The target was a DUF3224 domain-containing protein: MAAYESTAEFTIEMTPVEGPLQGTSRFDFTKVWTGAMEGRGAGVMLSGGDPNVGEAGYVALERFEGTVDGRCGCFELQQFGLMSGGEGSLSYAVVPGSGTRDLAGIQGTIDLNTSNGHHVTFRYTLPD

The starting design was a 63-residue minibinder: SRKEYLEEMKKEVQEGYEDFKKHFRKYFPNASEEEARKAHYIFVLLIYDPKDLLEVEEIIKSE

The predicted pose of the binder on its target:
Amino acid sequence: MAAYESTAEFTIEMTPVEGPLQGTSRFDFTKVWTGAMEGRGAGVMLSGGDPNVGEAGYVALERFEGTVDGRCGCFELQQFGLMSGGEGSLSYAVVPGSGTRDLAGIQGTIDLNTSNGHHVTFRYTLPD
Amino acid sequence: SRKEYLEEMKKEVQEGYEDFKKHFRKYFPNASEEEARKAHYIFVLLIYDPKDLLEVEEIIKSE
Repeated sequence: MAAYESTAEFTIEMTPVEGPLQGTSRFDFTKVWTGAMEGRGAGVMLSGGDPNVGEAGYVALERFEGTVDGRCGCFELQQFGLMSGGEGSLSYAVVPGSGTRDLAGIQGTIDLNTSNGHHVTFRYTLPD
Repeated sequence: SRKEYLEEMKKEVQEGYEDFKKHFRKYFPNASEEEARKAHYIFVLLIYDPKDLLEVEEIIKSE
């Protein structure tokens, strides 16, 4: 197992869609990834609650296709975000088992808390 | 830096709504102001960490 820490950034386009459940929202989105992740993402976000009052949650699933530090393949990313009681949390991770080609076996997490806005830190591992 | 990250998020929260609303209303032309504001906040959560957004909200309130 080898561990890596790299930086990437993205731009995003989203399409609002009526949520599948009463009181929920849905956004379909595409991303262009640059930097250590280079390629395209596409996915769906579903949300509930009301972030204006600090009580909200969302999930997202995205499929990435491109290269990571020069290795070609695809994988999926999932997000799970919460806001409640003045606290927030985010889990943003590679879906286990989703990697293909040179990215087979990839595991990792993304940290959005980096400088310059849409920059992210991608911390990942690959099988030896 | 973290300061630059929070400032960029603050700018989106304070200045990005009108462009977002125009885009949102292409899909929901009859959306109320309240509905568009909620949707904008949810869009911001797709880009930024929820805990950092809460911190930015506190900064804005203190100004």

The site was a largely hydrophobic face of the target's strands, including Ile12, Met14, Phe27, Phe29, Met45, Tyr58 and Met83, bordered by loops around Pro51 and Asn113. The binder laid helix 2 across it, with helices 1 and 3 touching the edges. All structures and outcomes here came from computed predictions of the interface, and none was measured. Each trial was built on and compared with the incumbent, the best design up to that point.

## Trial 1: A39M/I47V

A39M/I47V left predicted binding unchanged. On binder helix 2, Ala39 had only grazed target Phe27, whereas methionine packed against Ser25 and Phe27. Shortening binder Ile47 to valine kept target His118 but gave up Ile12. The two effects may have cancelled, or both may have been small. The starting design remained the incumbent.

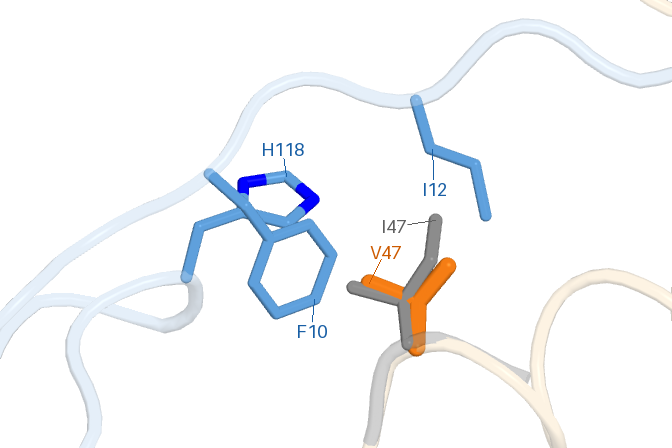
I47V with target Phe10, Ile12 and His118, showing the old side chain in gray, the new one in orange and the target residues in blue. These views use one predicted model apiece and draw its polar contacts as dashes; the text goes by what most predictions agree on, which may be fewer bonds.

## Trial 2: I42L/L45N

With I42L/L45N, predicted binding was reduced. On helix 2, Ile42 had contacted target Phe27, Met45, Ser47 and Pro51, while Leu45 lay against target Pro51, Tyr58 and Met83. The variant could not be placed reliably, so its contacts were unknown. A polar asparagine plausibly suited that greasy patch poorly, though the pair did not isolate it.

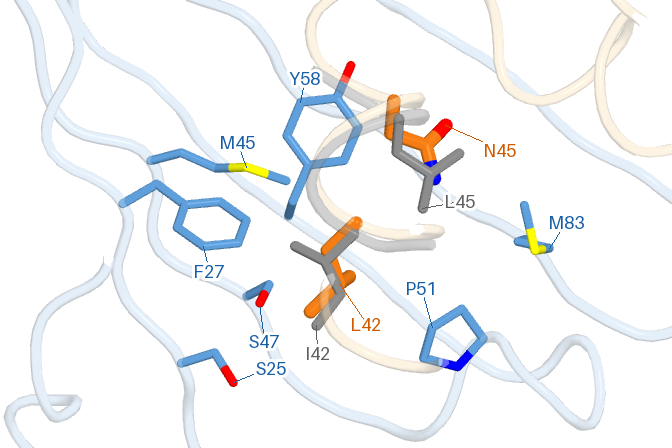
I42L/L45N among target Phe27, Met45, Pro51, Tyr58 and Met83.

## Trial 3: F24A/A39R

F24A/A39R reduced predicted binding and gave no dependable complex. Alanine removed the helix 1 ring that had rested on target Pro16, and arginine put a long, charged side chain on helix 2 near target Phe27. Either lost packing or an awkwardly placed charge could have been responsible.

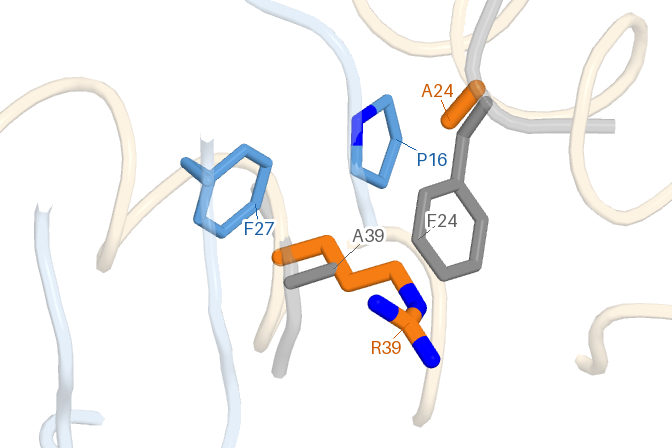
F24A/A39R beside target Pro16 and Phe27.

## Trial 4: F20L/L45V

Predicted binding fell with F20L/L45V. Phe20 on binder helix 1 had covered target Met14 and Phe27, and binder Leu45 had reached target Pro51, Tyr58 and Met83. Both replacements were hydrophobic but smaller, suggesting a loss of reach, although the variant's position was too uncertain to check.

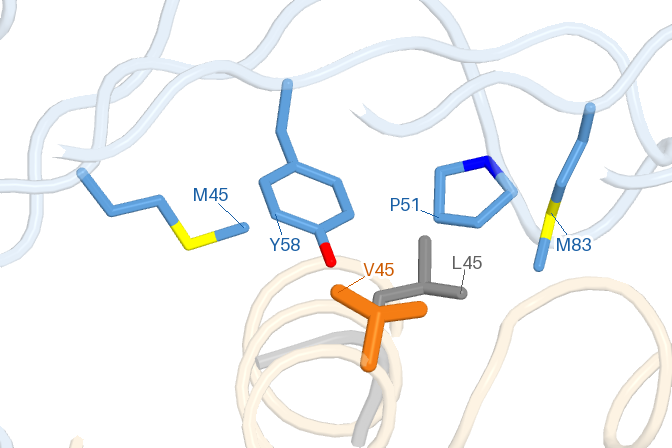
L45V with target Met45, Pro51, Tyr58 and Met83.

## Trial 5: Y41F/Y48P

The Y41F/Y48P variant had reduced predicted binding, and its placement was unresolved. Tyr41 on helix 2 had leaned on target Pro51 and Asn52, and phenylalanine removed only its hydroxyl. Binder Tyr48, in the following loop, had hardly touched target Leu112 and His118. Proline restricts the backbone, however, so it might have distorted that loop. Neither mutation was tested alone.

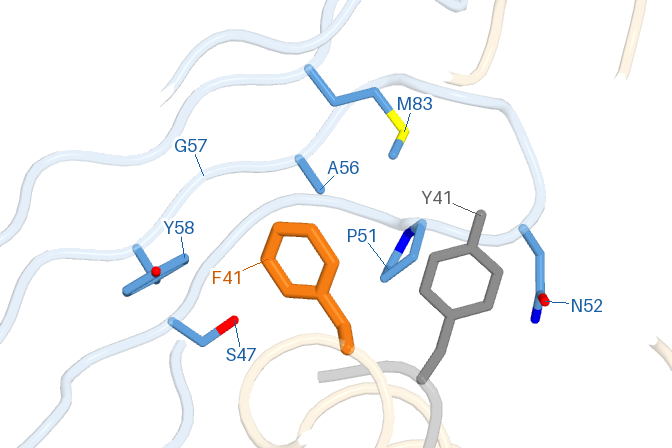
Y41F near target Pro51, Asn52, Tyr58 and Met83.

## Trial 6: L45V

On its own, L45V reduced predicted binding. No trustworthy arrangement emerged, but the loss could be assigned to binder position 45. Valine is shorter than leucine and less favorable in a helix, so it probably served less well against target Pro51, Tyr58 and Met83. This mutation could have accounted for trial 4, leaving the effect of F20L unknown.

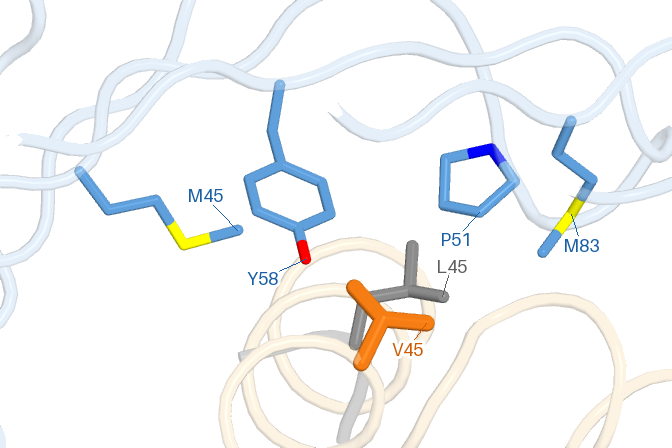
L45V facing target Met45, Pro51, Tyr58 and Met83.

## Trial 7: L46F/K51Y

After L46F/K51Y, predicted binding was about the same. Leu46 on helix 2 had packed against target Ile12, Phe29 and Met45, and phenylalanine added Met14, Tyr58, Ala60 and Gln79. On helix 3, position 51 traded target Gly88 for Ser89. Meanwhile, binder Phe20 and His23 lost their packing on target Met14, so the larger ring may have partly displaced its neighbors. Neither mutation was kept.

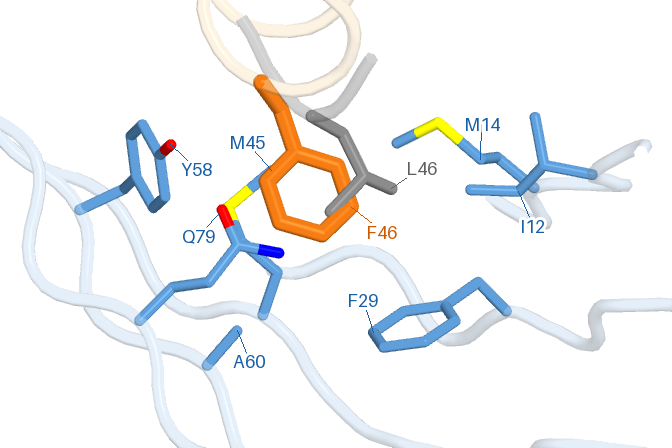
L46F among target Ile12, Met14, Phe29, Met45, Tyr58, Ala60 and Gln79.

## Trial 8: Y5H/Y27N

Y5H/Y27N lowered predicted binding. These tyrosines sat at opposite ends of binder helix 1, Tyr5 against target Leu112, Asn113 and Gly117, and Tyr27 against target Thr15 and Pro16. Smaller polar side chains probably offered less packing surface, but there was no reliable model of the new contacts.

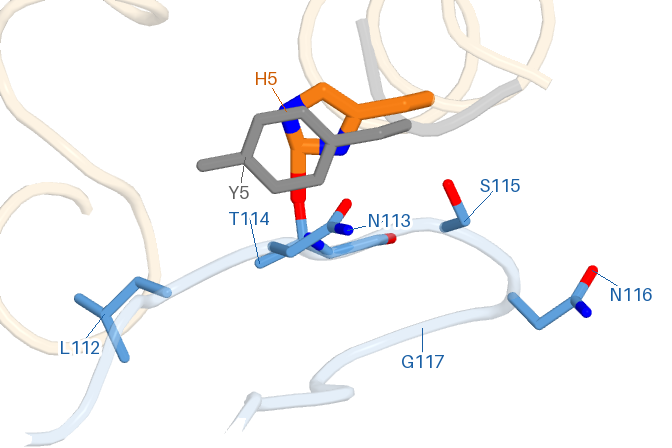
Y5H beside the target segment from Leu112 to Gly117.

## Trial 9: Y5F/Y48P

Predicted binding was greatly reduced by Y5F/Y48P, and the binder's position was uncertain. Phenylalanine preserved the ring that had met target Leu112, Asn113 and Gly117, while proline again entered the loop after helix 2. Both variants carrying Y48P had now lost ground, which cast suspicion on the proline without excluding a role for the Tyr5 hydroxyl.

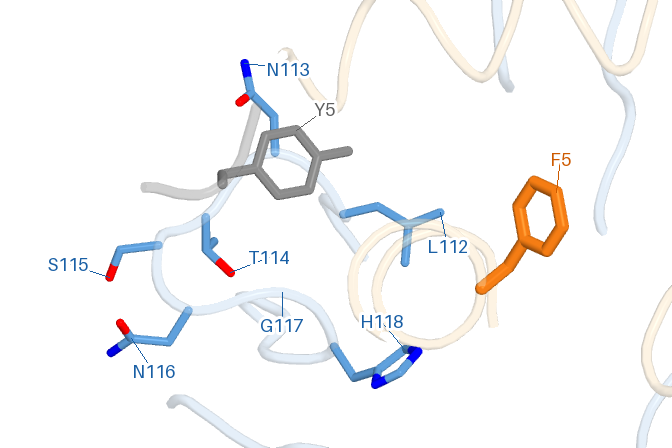
Y5F near target Leu112 through His118, with the variant laid onto the earlier design's pose.

## Trial 10: I47S/D52Q

Combining I47S/D52Q reduced predicted binding. Binder Ile47 had sat against target Ile12 and His118, whereas Asp52 on helix 3 only brushed target Asn113. No clear binding mode was obtained. Since valine at 47 had been tolerated alongside A39M, the loss of hydrophobic surface with serine seemed the likelier cause.

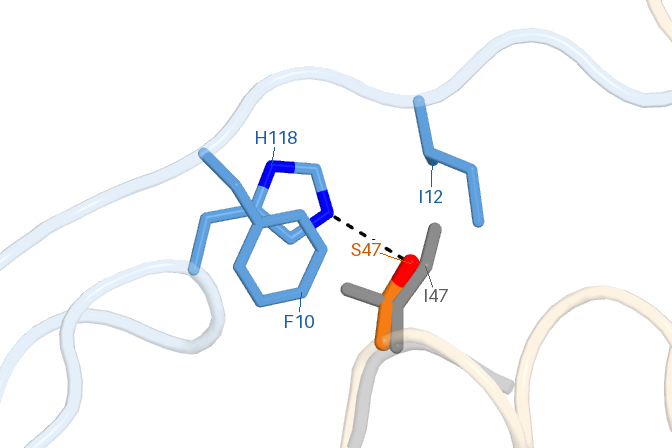
I47S next to target Phe10, Ile12 and His118.

## Trial 11: H23W/L46I

For H23W/L46I, predicted binding was reduced, with no credible geometry to inspect. His23 on helix 1 had packed against target Met14 and hydrogen-bonded to its backbone, an arrangement that bulky tryptophan might not reproduce. Isoleucine at binder position 46 branches closer to the backbone than leucine and might have fitted target Ile12, Phe29 and Met45 less well. The two effects could not be separated.

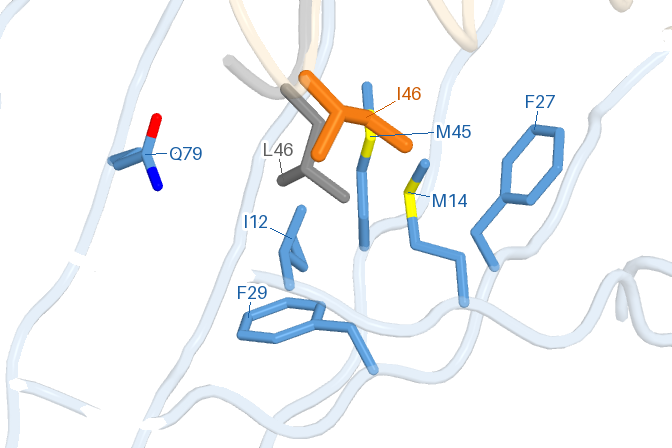
L46I with target Ile12, Met14, Phe27, Phe29, Met45 and Gln79.

## Trial 12: I42F

I42F greatly improved predicted binding and became the incumbent. The ring on helix 2 retained isoleucine's contacts with target Phe27, Met45, Ser47 and Pro51, and extended to Gly48, Gly49, Ala56 and Tyr58. Glycine and alanine leave room for a side chain to approach the backbone, and phenylalanine probably reached this surface better than isoleucine had. Binder Phe43 also picked up target Ile12.

The gain came even though binder Lys38 lost its hydrogen bond to the backbone of target Gly49, and binder Glu34 ended up near the like-charged target Asp50.

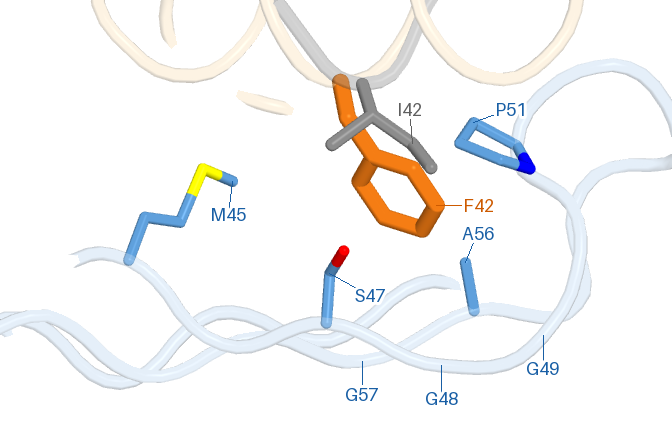
I42F against target Met45, Ser47, Gly48, Gly49, Pro51 and Ala56.

## Trial 13: R2Q/F24Y

Adding R2Q/F24Y improved predicted binding, and both helix 1 mutations were carried forward. Arg2 had made no consistent contact, while glutamine formed a hydrogen bond to target Asn113. Tyr24 rested on target Pro16 as phenylalanine had. Elsewhere, binder His23 and Pro50 lost packing on target Met14 and Tyr58, respectively. The new hydrogen bond was a possible explanation for the gain, but neither mutation could be credited alone.

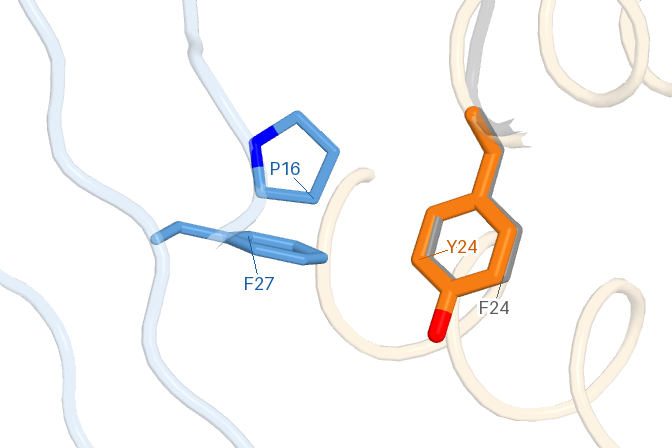
F24Y beside target Pro16 and Phe27.

## Trial 14: F42L/E57L

Predicted binding improved with F42L/E57L, making this variant the incumbent. Binder Leu42 covered less than the ring had, keeping target Ser47, Gly48 and Pro51. On helix 3, Glu57 had touched target Asn52, whereas leucine met Pro51, a suitable nonpolar partner.

The backbone of binder Leu45 gained a hydrogen bond to target Tyr58, and binder His23 and Phe43 gained packing on target Met14 and Phe27. Against that, binder Gln2 and Tyr41 lost hydrogen bonds to target Asn113 and Asn52, and binder Leu46 lost target Ile12. Leucine at 42 may have let the helix settle differently, or L57 packing may have outweighed a cost of losing the ring.

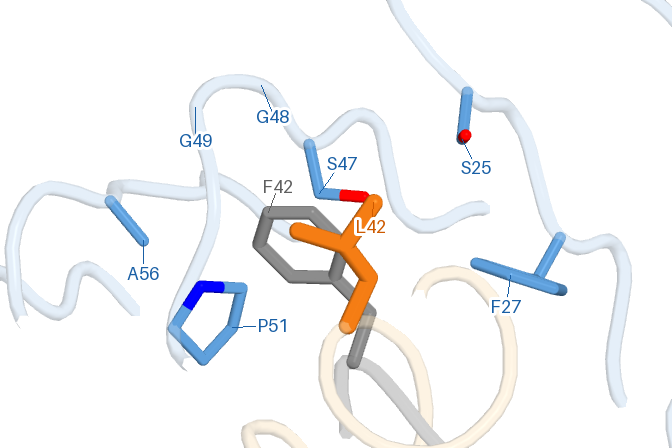
F42L among target Phe27, Ser47, Gly48, Gly49 and Pro51.

## Trial 15: F43Y/K51E

F43Y/K51E made no appreciable difference to predicted binding and was not retained. Tyr43 on helix 2 met target Ile12, Met14 and Phe27, just as phenylalanine had. Binder Glu51 kept lysine's contact with target Gly88 and added a hydrogen bond to its backbone. Such a bond may bring little when it merely replaces one to water.

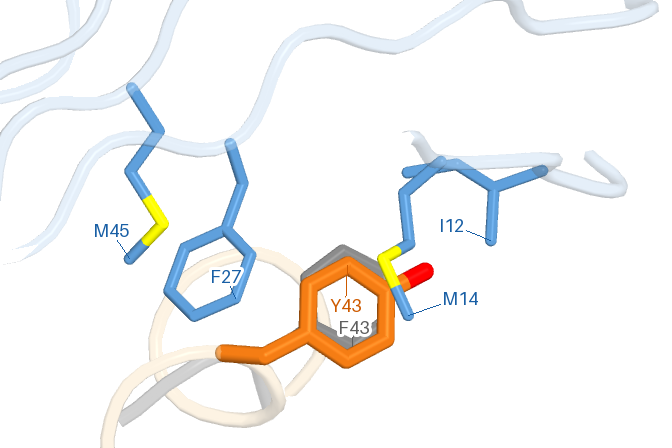
F43Y with target Ile12, Met14, Phe27 and Met45.

## Trial 16: F28I/P50Q

With F28I/P50Q, predicted binding was sharply reduced. Phe28, in the loop after helix 1, had spanned target Pro16, Val17 and Glu18, but isoleucine reached only Glu18. Pro50, at the start of helix 3, had fitted against target Gly88, Ser89 and Leu90, which glutamine merely skimmed. Binder Leu46 also lost its backbone hydrogen bond to target Gln79, and binder Asp49 left target Leu90. Loosening two edges at once probably explained the large drop.

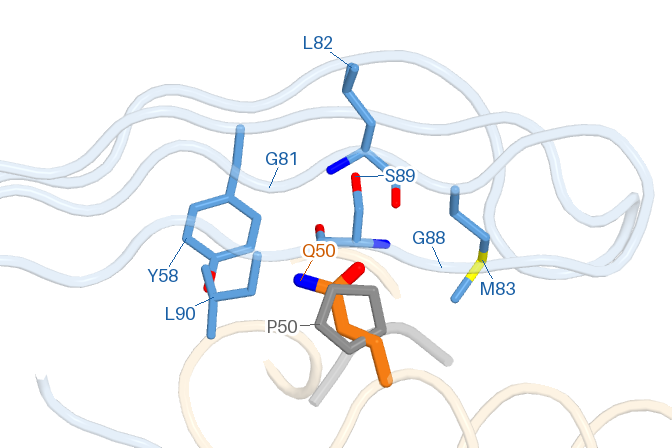
P50Q near target Tyr58, Met83, Gly88, Ser89 and Leu90.

## The best design and what the target favors

The best design came from trial 14 and carried R2Q/F24Y/I42L/E57L relative to the start, with greatly improved predicted binding.

Its sequence was: SQKEYLEEMKKEVQEGYEDFKKHYRKYFPNASEEEARKAHYLFVLLIYDPKDLLEVLEIIKSE

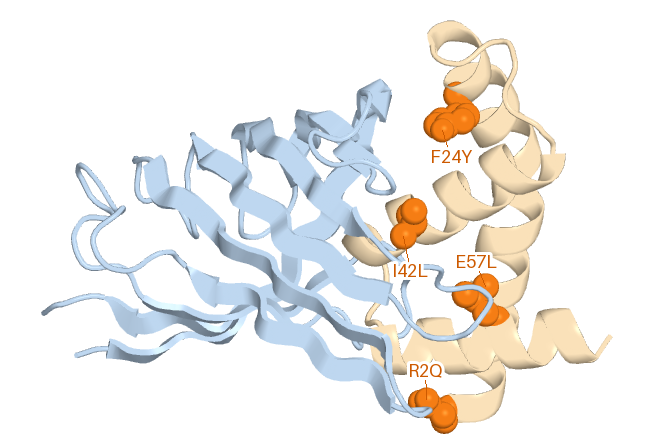
The final complex, with the target in pale blue, the binder in pale orange and the side chains that differ from the start as orange spheres.

The predictions favored a hydrophobic face on binder helix 2, formed by positions 42, 43, 45, 46 and 47. The clearest preferences were leucine over valine at 45, against target Pro51, Tyr58 and Met83, and phenylalanine over isoleucine at 42. Leucine also served at 42 when paired with Leu57 on helix 3, and like phenylalanine it reached target Gly48. Within paired mutations, the binder tolerated tyrosine at 43, phenylalanine at 46 and valine at 47.

At the edges, the favored designs kept aromatic side chains at binder positions 20, 24, 27 and 28 along target Met14 to Glu18. They also kept binder His23 bonded to the target Met14 backbone, Tyr5 by target Asn113 and Pro50 against target Gly88 to Leu90. Mostly on the evidence of pairs, the predictions argued against small polar residues at binder positions 45 and 47, shrinking the edge aromatics, putting proline at 48 or replacing it at 50.